# Binding a STAS domain with a nanobody

Target, a STAS domain-containing protein from Nitrospiria: MYCEQRVRNGTTILECFGRFDETDTNQFVQTLEQLQGQGIRDIILNLSPVYYLDPKVVNLLIFAQQFIQANAGTISLVSPLSSVRNELIRGNIHNTIPTFESLYDAMHRPHSAYAECSS

Starting nanobody: QVQLQESGGGLVQAGGSLRLSCAASGTLSSNTDNGWYRQAPGKEREFVATIYYDGKLIYADSVKGRFTISRDNAKNTVYLQMNSLKPEDTAVYYCAVHEYDKGSKFYWGQGTQVTVSS

Computed backbone of the complex, before any changes:
Amino acid sequence: MYCEQRVRNGTTILECFGRFDETDTNQFVQTLEQLQGQGIRDIILNLSPVYYLDPKVVNLLIFAQQFIQANAGTISLVSPLSSVRNELIRGNIHNTIPTFESLYDAMHRPHSAYAECSS
Amino acid sequence: QVQLQESGGGLVQAGGSLRLSCAASGTLSSNTDNGWYRQAPGKEREFVATIYYDGKLIYADSVKGRFTISRDNAKNTVYLQMNSLKPEDTAVYYCAVHEYDKGSKFYWGQGTQVTVSS
Repeated sequence: MYCEQRVRNGTTILECFGRFDETDTNQFVQTLEQLQGQGIRDIILNLSPVYYLDPKVVNLLIFAQQFIQANAGTISLVSPLSSVRNELIRGNIHNTIPTFESLYDAMHRPHSAYAECSS
Repeated sequence: QVQLQESGGGLVQAGGSLRLSCAASGTLSSNTDNGWYRQAPGKEREFVATIYYDGKLIYADSVKGRFTISRDNAKNTVYLQMNSLKPEDTAVYYCAVHEYDKGSKFYWGQGTQVTVSS
């Protein structure tokens, strides 16, 4: 998995590309620790460029939520690809972490629980 | 180092077709996915299609049934056949290579403009 950190309108965005699997665990945790060290508390994890998400990564996303909340922050997800979104739904992530179909929606809506839209 | 070069972009009328090519230079490992991404003005780069090392195909929902990705290993080239083009397909198209042997490596092409007129 390849990730870029960007700031847009004061919001920190992690843009992630390719496959997201358990071999990315150490890199992903290090990224979260770096954000904490920078004082960044609120992030959007943009998974729209991810074409594969391993079911085992669901626990890593739960860890990310817990880590960020312990530092008084928030995380939201962007996942437009239905195959990836279906894995998040299977792992009940959509009821735990606010999940959006577009970066625009994630940036322009208050943090709130969202009922997923799977087909 | 791997270098990627896209070609085949251009201007086409809605309902038309284009075929994009991505030639890779250099040596890639056997654990390599080849894909296409696109970026419209003012938007994030979004996933279009990937062909896995084992030939499995993944498409974005918005292009399923209209676009076909294929690979010619002898020419080290990946293709994107785009049919039934719509104005919302207008973007810069990037080919990408994800090499996930020891350590993840991601390579980008320079991009090719596709413009679909109504």

The site spans the target's strand residues Tyr2 and Phe17, loop residues Met1, Arg19, Pro49, Tyr51 and Leu81, and nearby helices. Binder Asp33 and Tyr100 meet target Arg19, while the framework covers target Phe17 and Pro49.

All structures and binding outcomes here are computed, not measured. Numbering runs sequentially along each chain, without an antibody scheme. Every mutation is in the binder, and each mutant is built on and compared with the working design, the best so far.

## The CDRs around target Arg19 and Tyr51

Q: Would adopting p.Tyr52Leu, p.Lys56Arg and p.His98Glu improve predicted binding?

A: Yes, and this mutant becomes the working design. In CDR3, His98 only grazed the target, whereas Glu98 hydrogen-bonds to target Tyr51 and the backbone of Met1 and Arg19. In CDR2, Leu52 keeps target Tyr51 but loses Arg19, and Arg56 contributes little contact. The carboxylate, a good hydrogen-bond acceptor, plausibly explains the gain, though it is not tested alone.

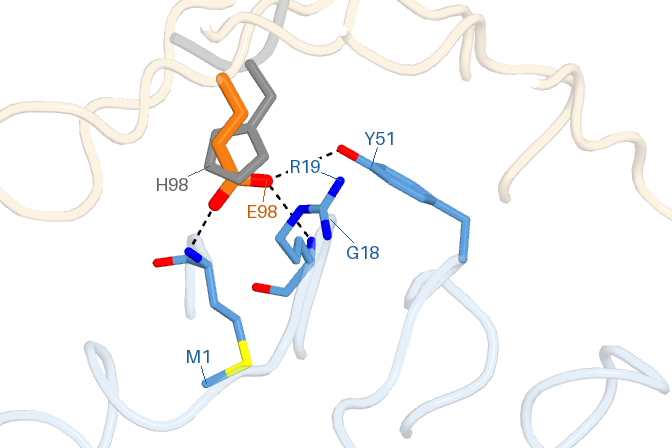
Position 98 (p.His98Glu) beside target Met1, Arg19 and Tyr51, with the old side chain gray, the new orange and target residues blue. Throughout, dashed lines are the polar contacts of just the one model drawn; the text follows the consensus of the predictions, so the two can differ.

Q: Is the p.Thr32Ile, p.Tyr100His, p.Lys102Glu mutant predicted to bind less well?

A: No, about as well, so the working design stays. Like tyrosine, His100 offers a flat polar ring that stacks against and hydrogen-bonds to target Arg19. Positions 32 and 102 make no lasting contact before or after.

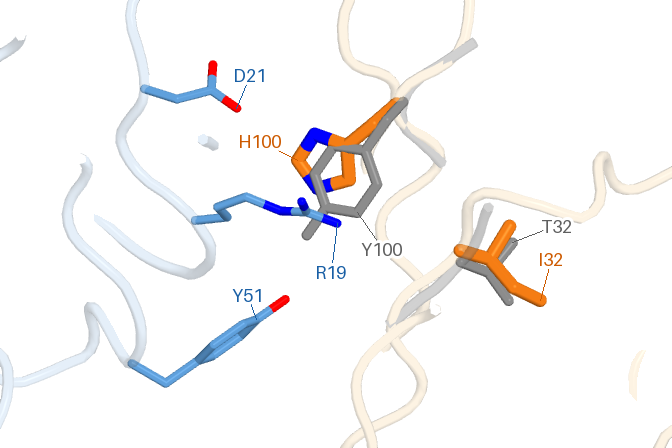
p.Tyr100His and p.Thr32Ile with target Arg19, Asp21 and Tyr51.

Q: Could p.Asp33Ser, p.Tyr100Trp and p.Ser104Asp cost the binder some grip?

A: Yes, the predicted grip loosens greatly. In CDR1, Ser33 loses aspartate's salt bridge to target Arg19 and its contacts with Tyr51. The binder shifts: Trp100 leaves Arg19 for target Arg6, Glu15 and Leu103, and position 104 loses its bond to target Met1. Removing the charge may unseat it.

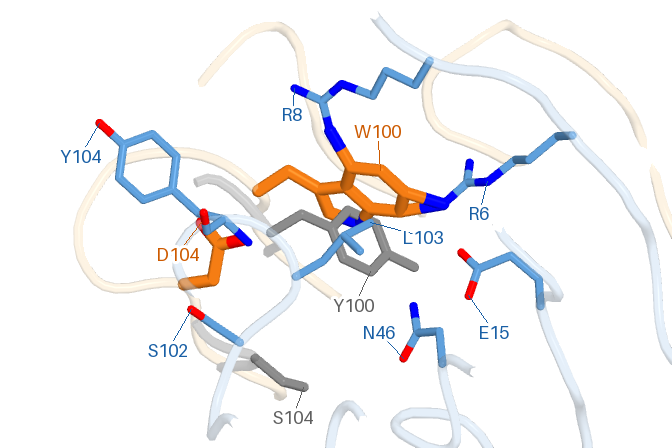
p.Tyr100Trp and p.Ser104Asp near target Arg6, Glu15 and Leu103, with the old binder laid onto the new pose.

Q: Would p.Asp33Tyr, p.Glu98Val and p.Phe106His be a gain or a loss?

A: A large predicted loss, with no reliable binding position. Both carboxylates facing target Arg19 and Tyr51 disappear, and the ring against target Tyr2 and Phe17 turns polar. Any of these could be responsible.

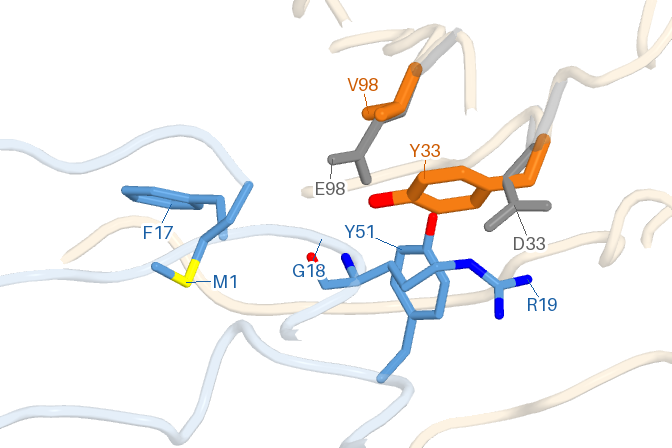
p.Asp33Tyr and p.Glu98Val laid onto the earlier pose, beside target Arg19 and Tyr51.

## Binder contacts with target Tyr2, Phe17 and Tyr51

Q: Can the p.Leu52Ile, p.Ser104Gly, p.Phe106Ile mutant out-bind the working design?

A: No, the prediction is a tie. Ile52 still rests on target Tyr51 and adds target Tyr52, while Gly104 bonds to target Met1 through its backbone. Ile106 covers target Tyr2 and Phe17 as phenylalanine did, suggesting that a hydrophobic side chain can serve without a ring.

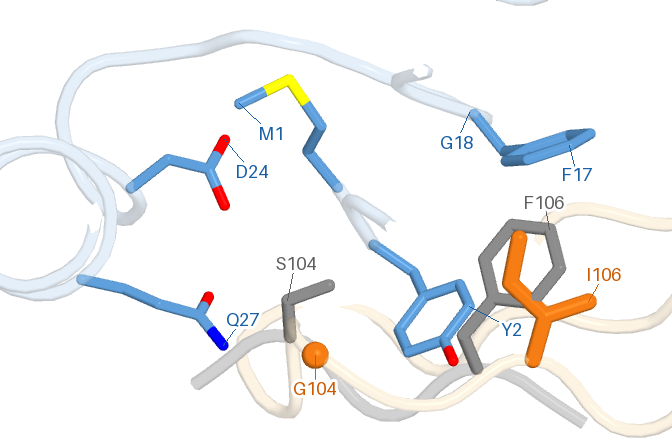
p.Phe106Ile and p.Ser104Gly with target Met1, Tyr2 and Phe17.

Q: Do p.Leu52His and p.Phe106Leu make binding more or less avid?

A: Less avid, as modelled. His52 gives up target Tyr51 and merely brushes Arg19, while Leu106 keeps target Tyr2 but loses Phe17. Since isoleucine reached both rings, shape may matter at 106, although either mutation could explain the drop.

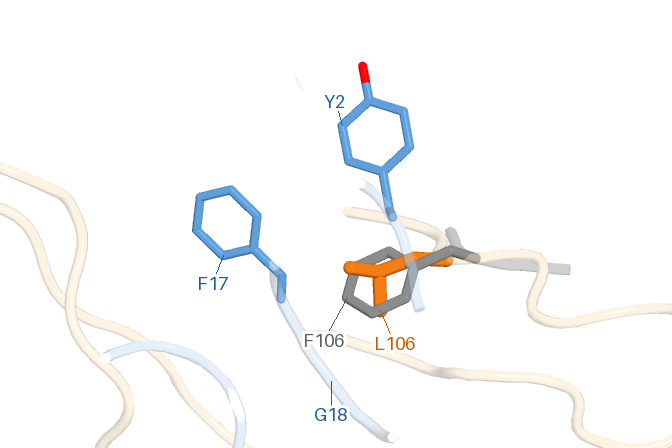
p.Phe106Leu beside target Tyr2 and Phe17.

Q: Would switching to p.Leu52Tyr and p.Tyr100His be an improvement?

A: No, it is a lateral move in predicted binding. The restored binder Tyr52 lies against target Tyr51 and hydrogen-bonds to its backbone. His100 still touches target Arg19, this time without a hydrogen bond. Leucine therefore seems unlikely to explain the earlier gain.

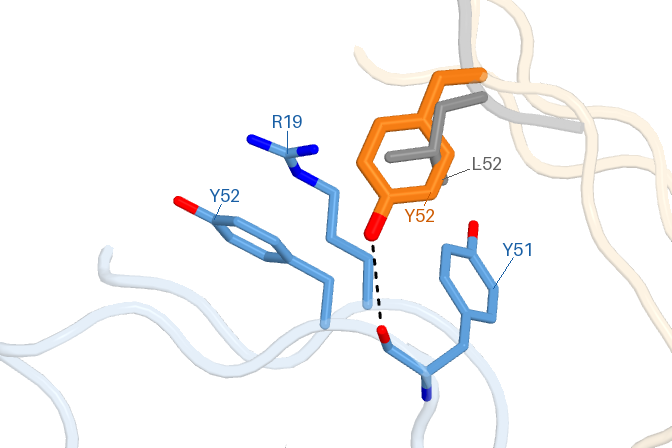
p.Leu52Tyr with target Arg19, Tyr51 and Tyr52.

## CDR1, CDR2 and the CDR3 loop

Q: Does the p.Thr32Tyr, p.Leu57Thr, p.Ser104Thr mutant bind less well?

A: No, it is predicted to bind about equally. Positions 32 and 57 have no stable contact either way. Thr104 trades serine's bond to target Met1 for glancing contact with Met1, Thr23 and Asp24, so that bond appears dispensable.

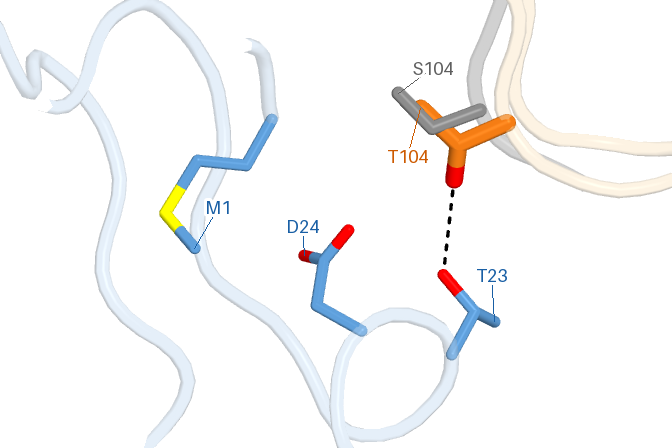
p.Ser104Thr beside target Met1, Thr23 and Asp24.

Q: Could p.Asp33Phe and p.Tyr59Asp loosen the grip?

A: Yes, the predicted grip is far weaker. Phe33 can form neither the salt bridge to target Arg19 nor the hydrogen bond to Tyr51, and it finds no lasting contact. Position 59 only skims target Leu81 before and after, making Asp33's removal the likelier cause.

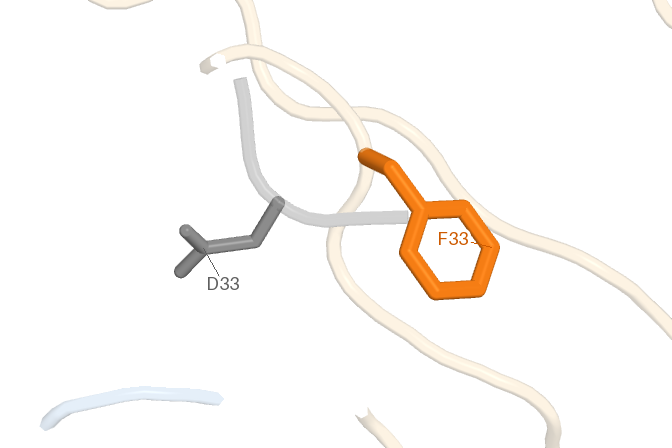
p.Asp33Phe with the old binder laid onto the new pose and no target residue close enough to draw.

Q: Are p.Asp33Ile and p.Tyr100Asp a gain or a loss?

A: A heavy predicted loss, with no dependable placement of the binder. Target Arg19 loses both its charged partner and the ring beside it. A carboxylate at 100 apparently cannot make up for this.

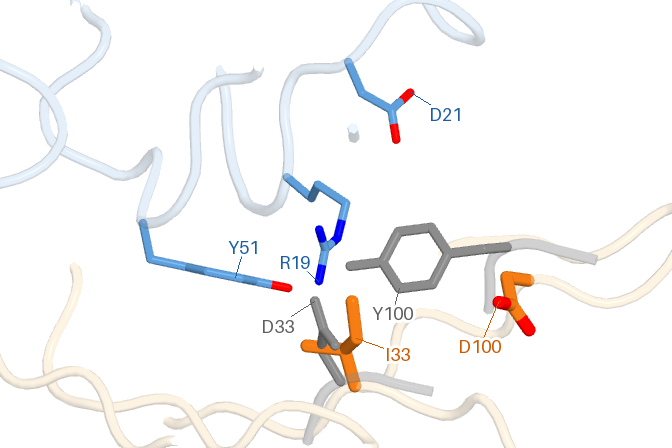
p.Tyr100Asp and p.Asp33Ile laid onto the earlier pose, near target Arg19 and Tyr51.

Q: Can the p.Glu98His, p.Ser104Thr mutant beat the working design?

A: No, its predicted binding falls far short, and its position is uncertain. Thr104 was tolerated earlier, which points to the loss of Glu98 and its hydrogen bonds to target Met1, Arg19 and Tyr51.

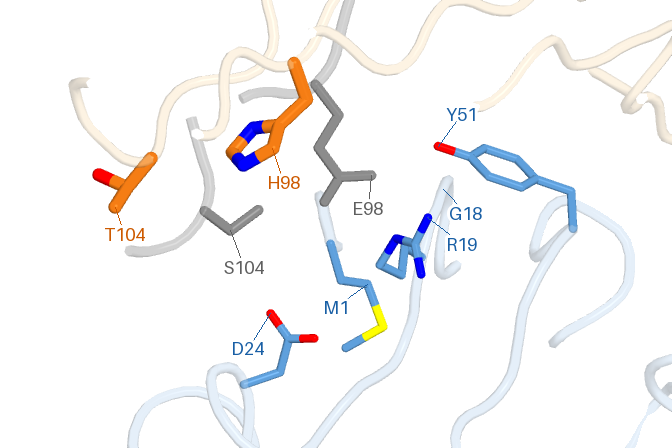
p.Glu98His and p.Ser104Thr laid onto the earlier pose, beside target Met1, Arg19 and Tyr51.

## Binder positions 33, 50, 100 and 106

Q: Is binding more or less avid with p.Thr50Asn, p.Tyr100Met and p.Phe106Glu?

A: Far less avid in the prediction, which yields no trustworthy complex. The original residues lay against target Tyr51, Arg19, and the Tyr2–Phe17 pair, respectively. A charge on that aromatic pair is probably costly, but the three effects cannot be separated.

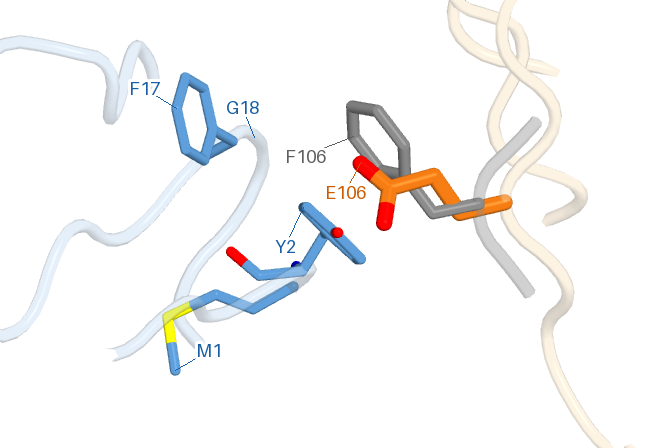
p.Phe106Glu laid onto the earlier pose, beside target Tyr2 and Phe17.

Q: Would taking up p.Asp33Ser, p.Thr50Asn and p.Phe106Met improve the binder?

A: No, it is a major predicted setback, without a convincing pose. Ser33 cannot form a salt bridge with target Arg19, and Asn50 puts a more polar group where threonine met target Tyr51. These accompanying mutations leave Met106 impossible to judge.

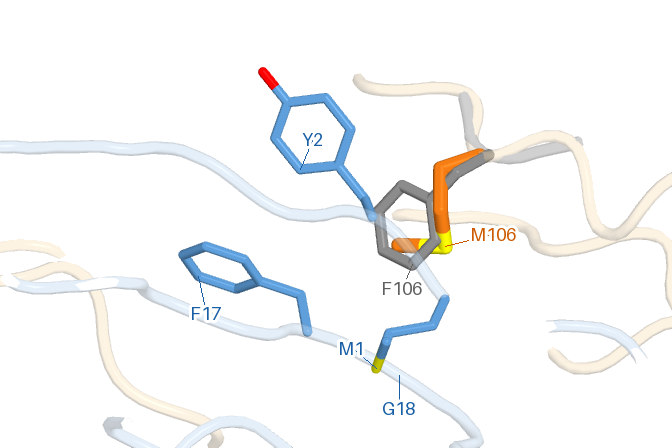
p.Phe106Met laid onto the earlier pose, beside target Tyr2 and Phe17.

Q: Does the p.Asp33Phe, p.Tyr100Trp, p.Ser104Asn mutant bind less well?

A: Yes, it is predicted to be weaker. Both new rings press against target Arg19, and Trp100 hydrogen-bonds to target Asp21, while Asn104 loses the bond to target Met1. Rings can favor an arginine's positive charge, but here they seem not to replace Asp33's salt bridge and Tyr51 contacts.

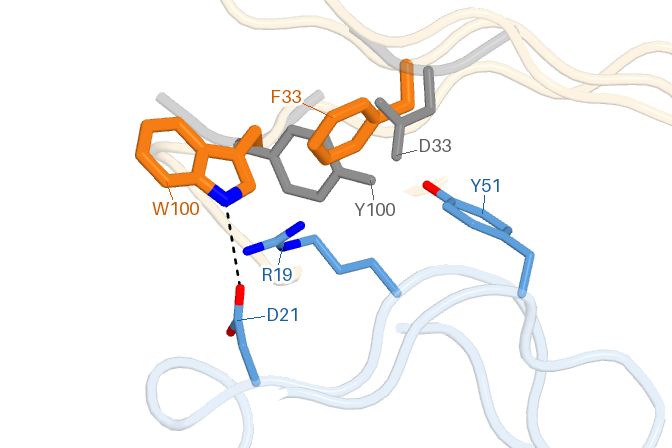
p.Tyr100Trp and p.Asp33Phe with target Arg19, Asp21 and Tyr51.

Q: Could p.Thr50Trp and p.Tyr100Asp cost some grip?

A: Yes, the modelled grip loosens. Trp50 keeps contact with target Tyr51, and Asp100 exchanges a ring's contacts for a salt bridge to target Arg19. However, binder Glu44 loses target Glu15, and binder Ser104 loses Met1. Tryptophan's bulk may disturb the fit, or Arg19 may prefer a ring to another acid.

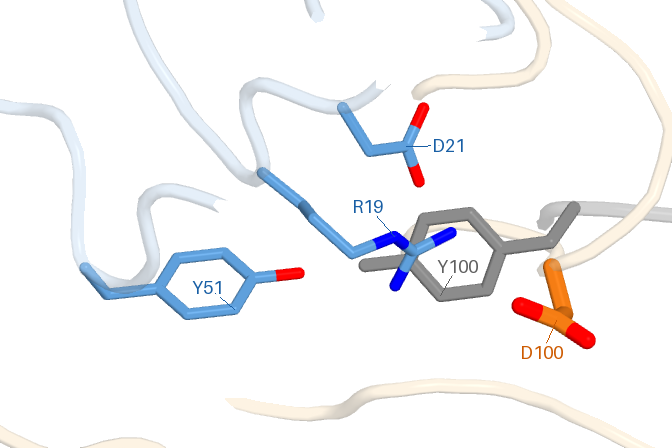
p.Tyr100Asp beside target Arg19 and Asp21.

Q: Would p.Tyr100Phe and p.Ser104Thr be a gain or a loss?

A: Neither, according to the prediction. Phe100 stays against target Arg19 without tyrosine's hydrogen bond, and Thr104 again makes only faint contact. The ring seems to matter more than its hydroxyl.

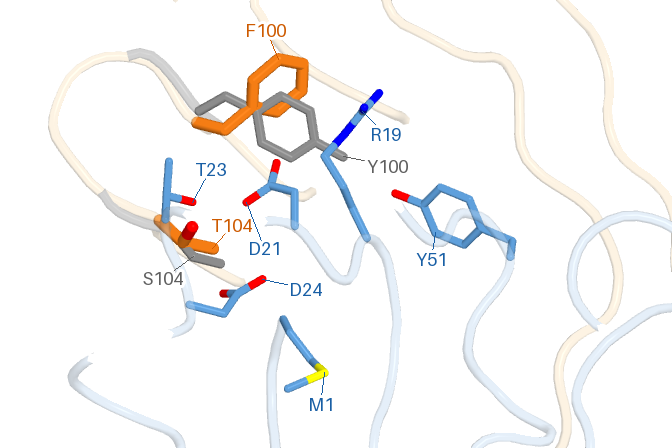
p.Tyr100Phe and p.Ser104Thr with target Met1, Arg19 and Asp24.

Q: Can the p.Thr50Trp, p.Tyr53Gln, p.Tyr100Gly mutant out-bind the working design?

A: No, it falls short in predicted binding. Two rings leave target Arg19: Gln53 makes no lasting contact, and Gly100 hardly reaches it. That lost cover may explain the decline, although Trp50, still against target Tyr51, could contribute.

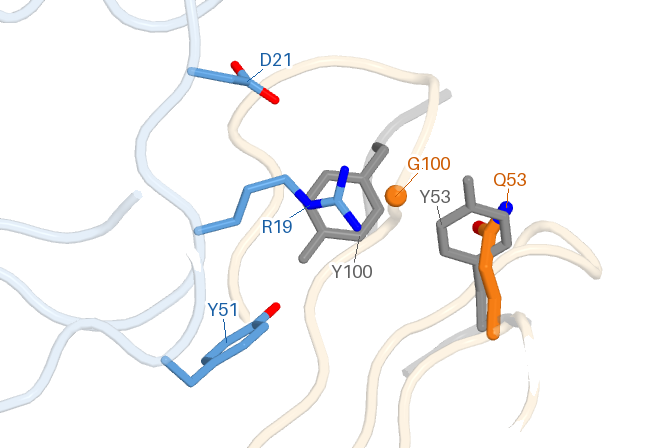
p.Tyr100Gly and p.Tyr53Gln near target Arg19 and Tyr51.

Q: Do p.Asp33Val, p.Tyr59Met and p.Phe106Ile give more or less avid binding?

A: Far less avid, as computed, with no settled pose. Ile106 was tolerated before and Tyr59 is peripheral, so suspicion falls on valine, which cannot reproduce Asp33's polar bonds to target Arg19 and Tyr51.

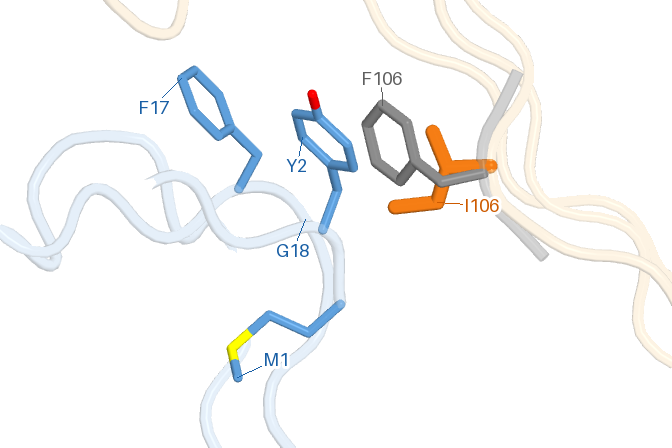
p.Phe106Ile laid onto the earlier pose, beside target Tyr2 and Phe17.

Q: Would adopting p.Tyr100Phe and p.Asp101Gly improve predicted binding?

A: Yes, and this mutant becomes the working design. Phe100 keeps its contact with target Arg19, though not the hydrogen bond, and binder Ser104 loses its bond to target Met1. Gly101 just brushes target Thr23, where aspartate had no stable contact. These contacts do not explain the gain. Since Phe100 was in a tied mutant earlier, glycine may help, perhaps by relaxing the loop or removing a charge near target Asp21 and Asp24.

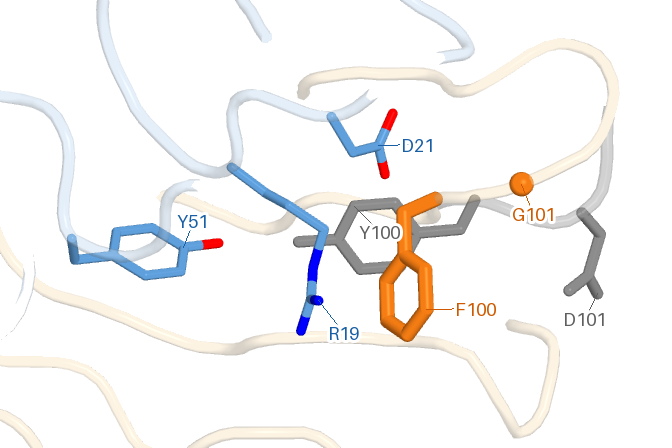
p.Tyr100Phe and p.Asp101Gly with target Arg19, Asp21 and Tyr51.

## The interface as a whole

The best design carries p.Tyr52Leu, p.Lys56Arg, p.His98Glu, p.Tyr100Phe and p.Asp101Gly. It has a confidently modelled interface and is predicted to bind far better than the start.

Its sequence: QVQLQESGGGLVQAGGSLRLSCAASGTLSSNTDNGWYRQAPGKEREFVATILYDGRLIYADSVKGRFTISRDNAKNTVYLQMNSLKPEDTAVYYCAVEEFGKGSKFYWGQGTQVTVSS

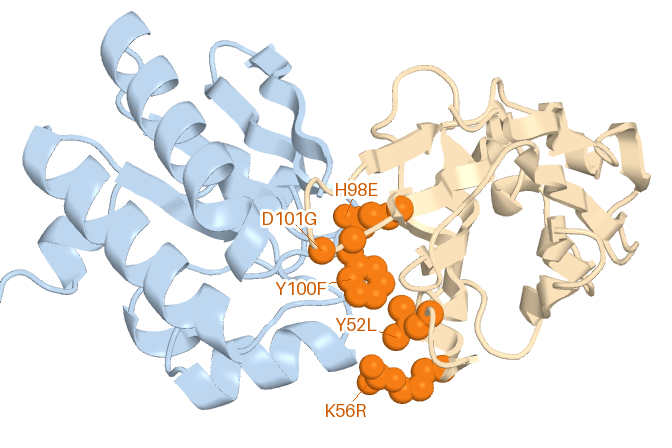
The final complex, with the target pale blue, the binder pale orange and side chains that differ from the start as orange spheres.

The predictions favor two binder carboxylates, Asp33 and Glu98, at target Arg19 and Tyr51. Every mutant replacing either fares worse, though always alongside other mutations. They also favor a modest ring at 100 (phenylalanine, tyrosine or histidine) against Arg19, and possibly glycine at 101.

Against the target's aromatic residues, they favor threonine at binder position 50, leucine, isoleucine or tyrosine at 52, and phenylalanine or isoleucine at 106. The unmutated framework completes the interface: Tyr37, Arg45, Phe47 and Trp108 together cover target Tyr2, Phe17, Pro49, Tyr51 and Leu81, while Glu44 forms salt bridges with target Arg6 and Arg8.

Binder positions 32, 57, 102 and 104 appear permissive. The predictions argue against removing either key carboxylate and, more tentatively, against tryptophan or asparagine at 50, losing the ring at 100, or polar residues at 106.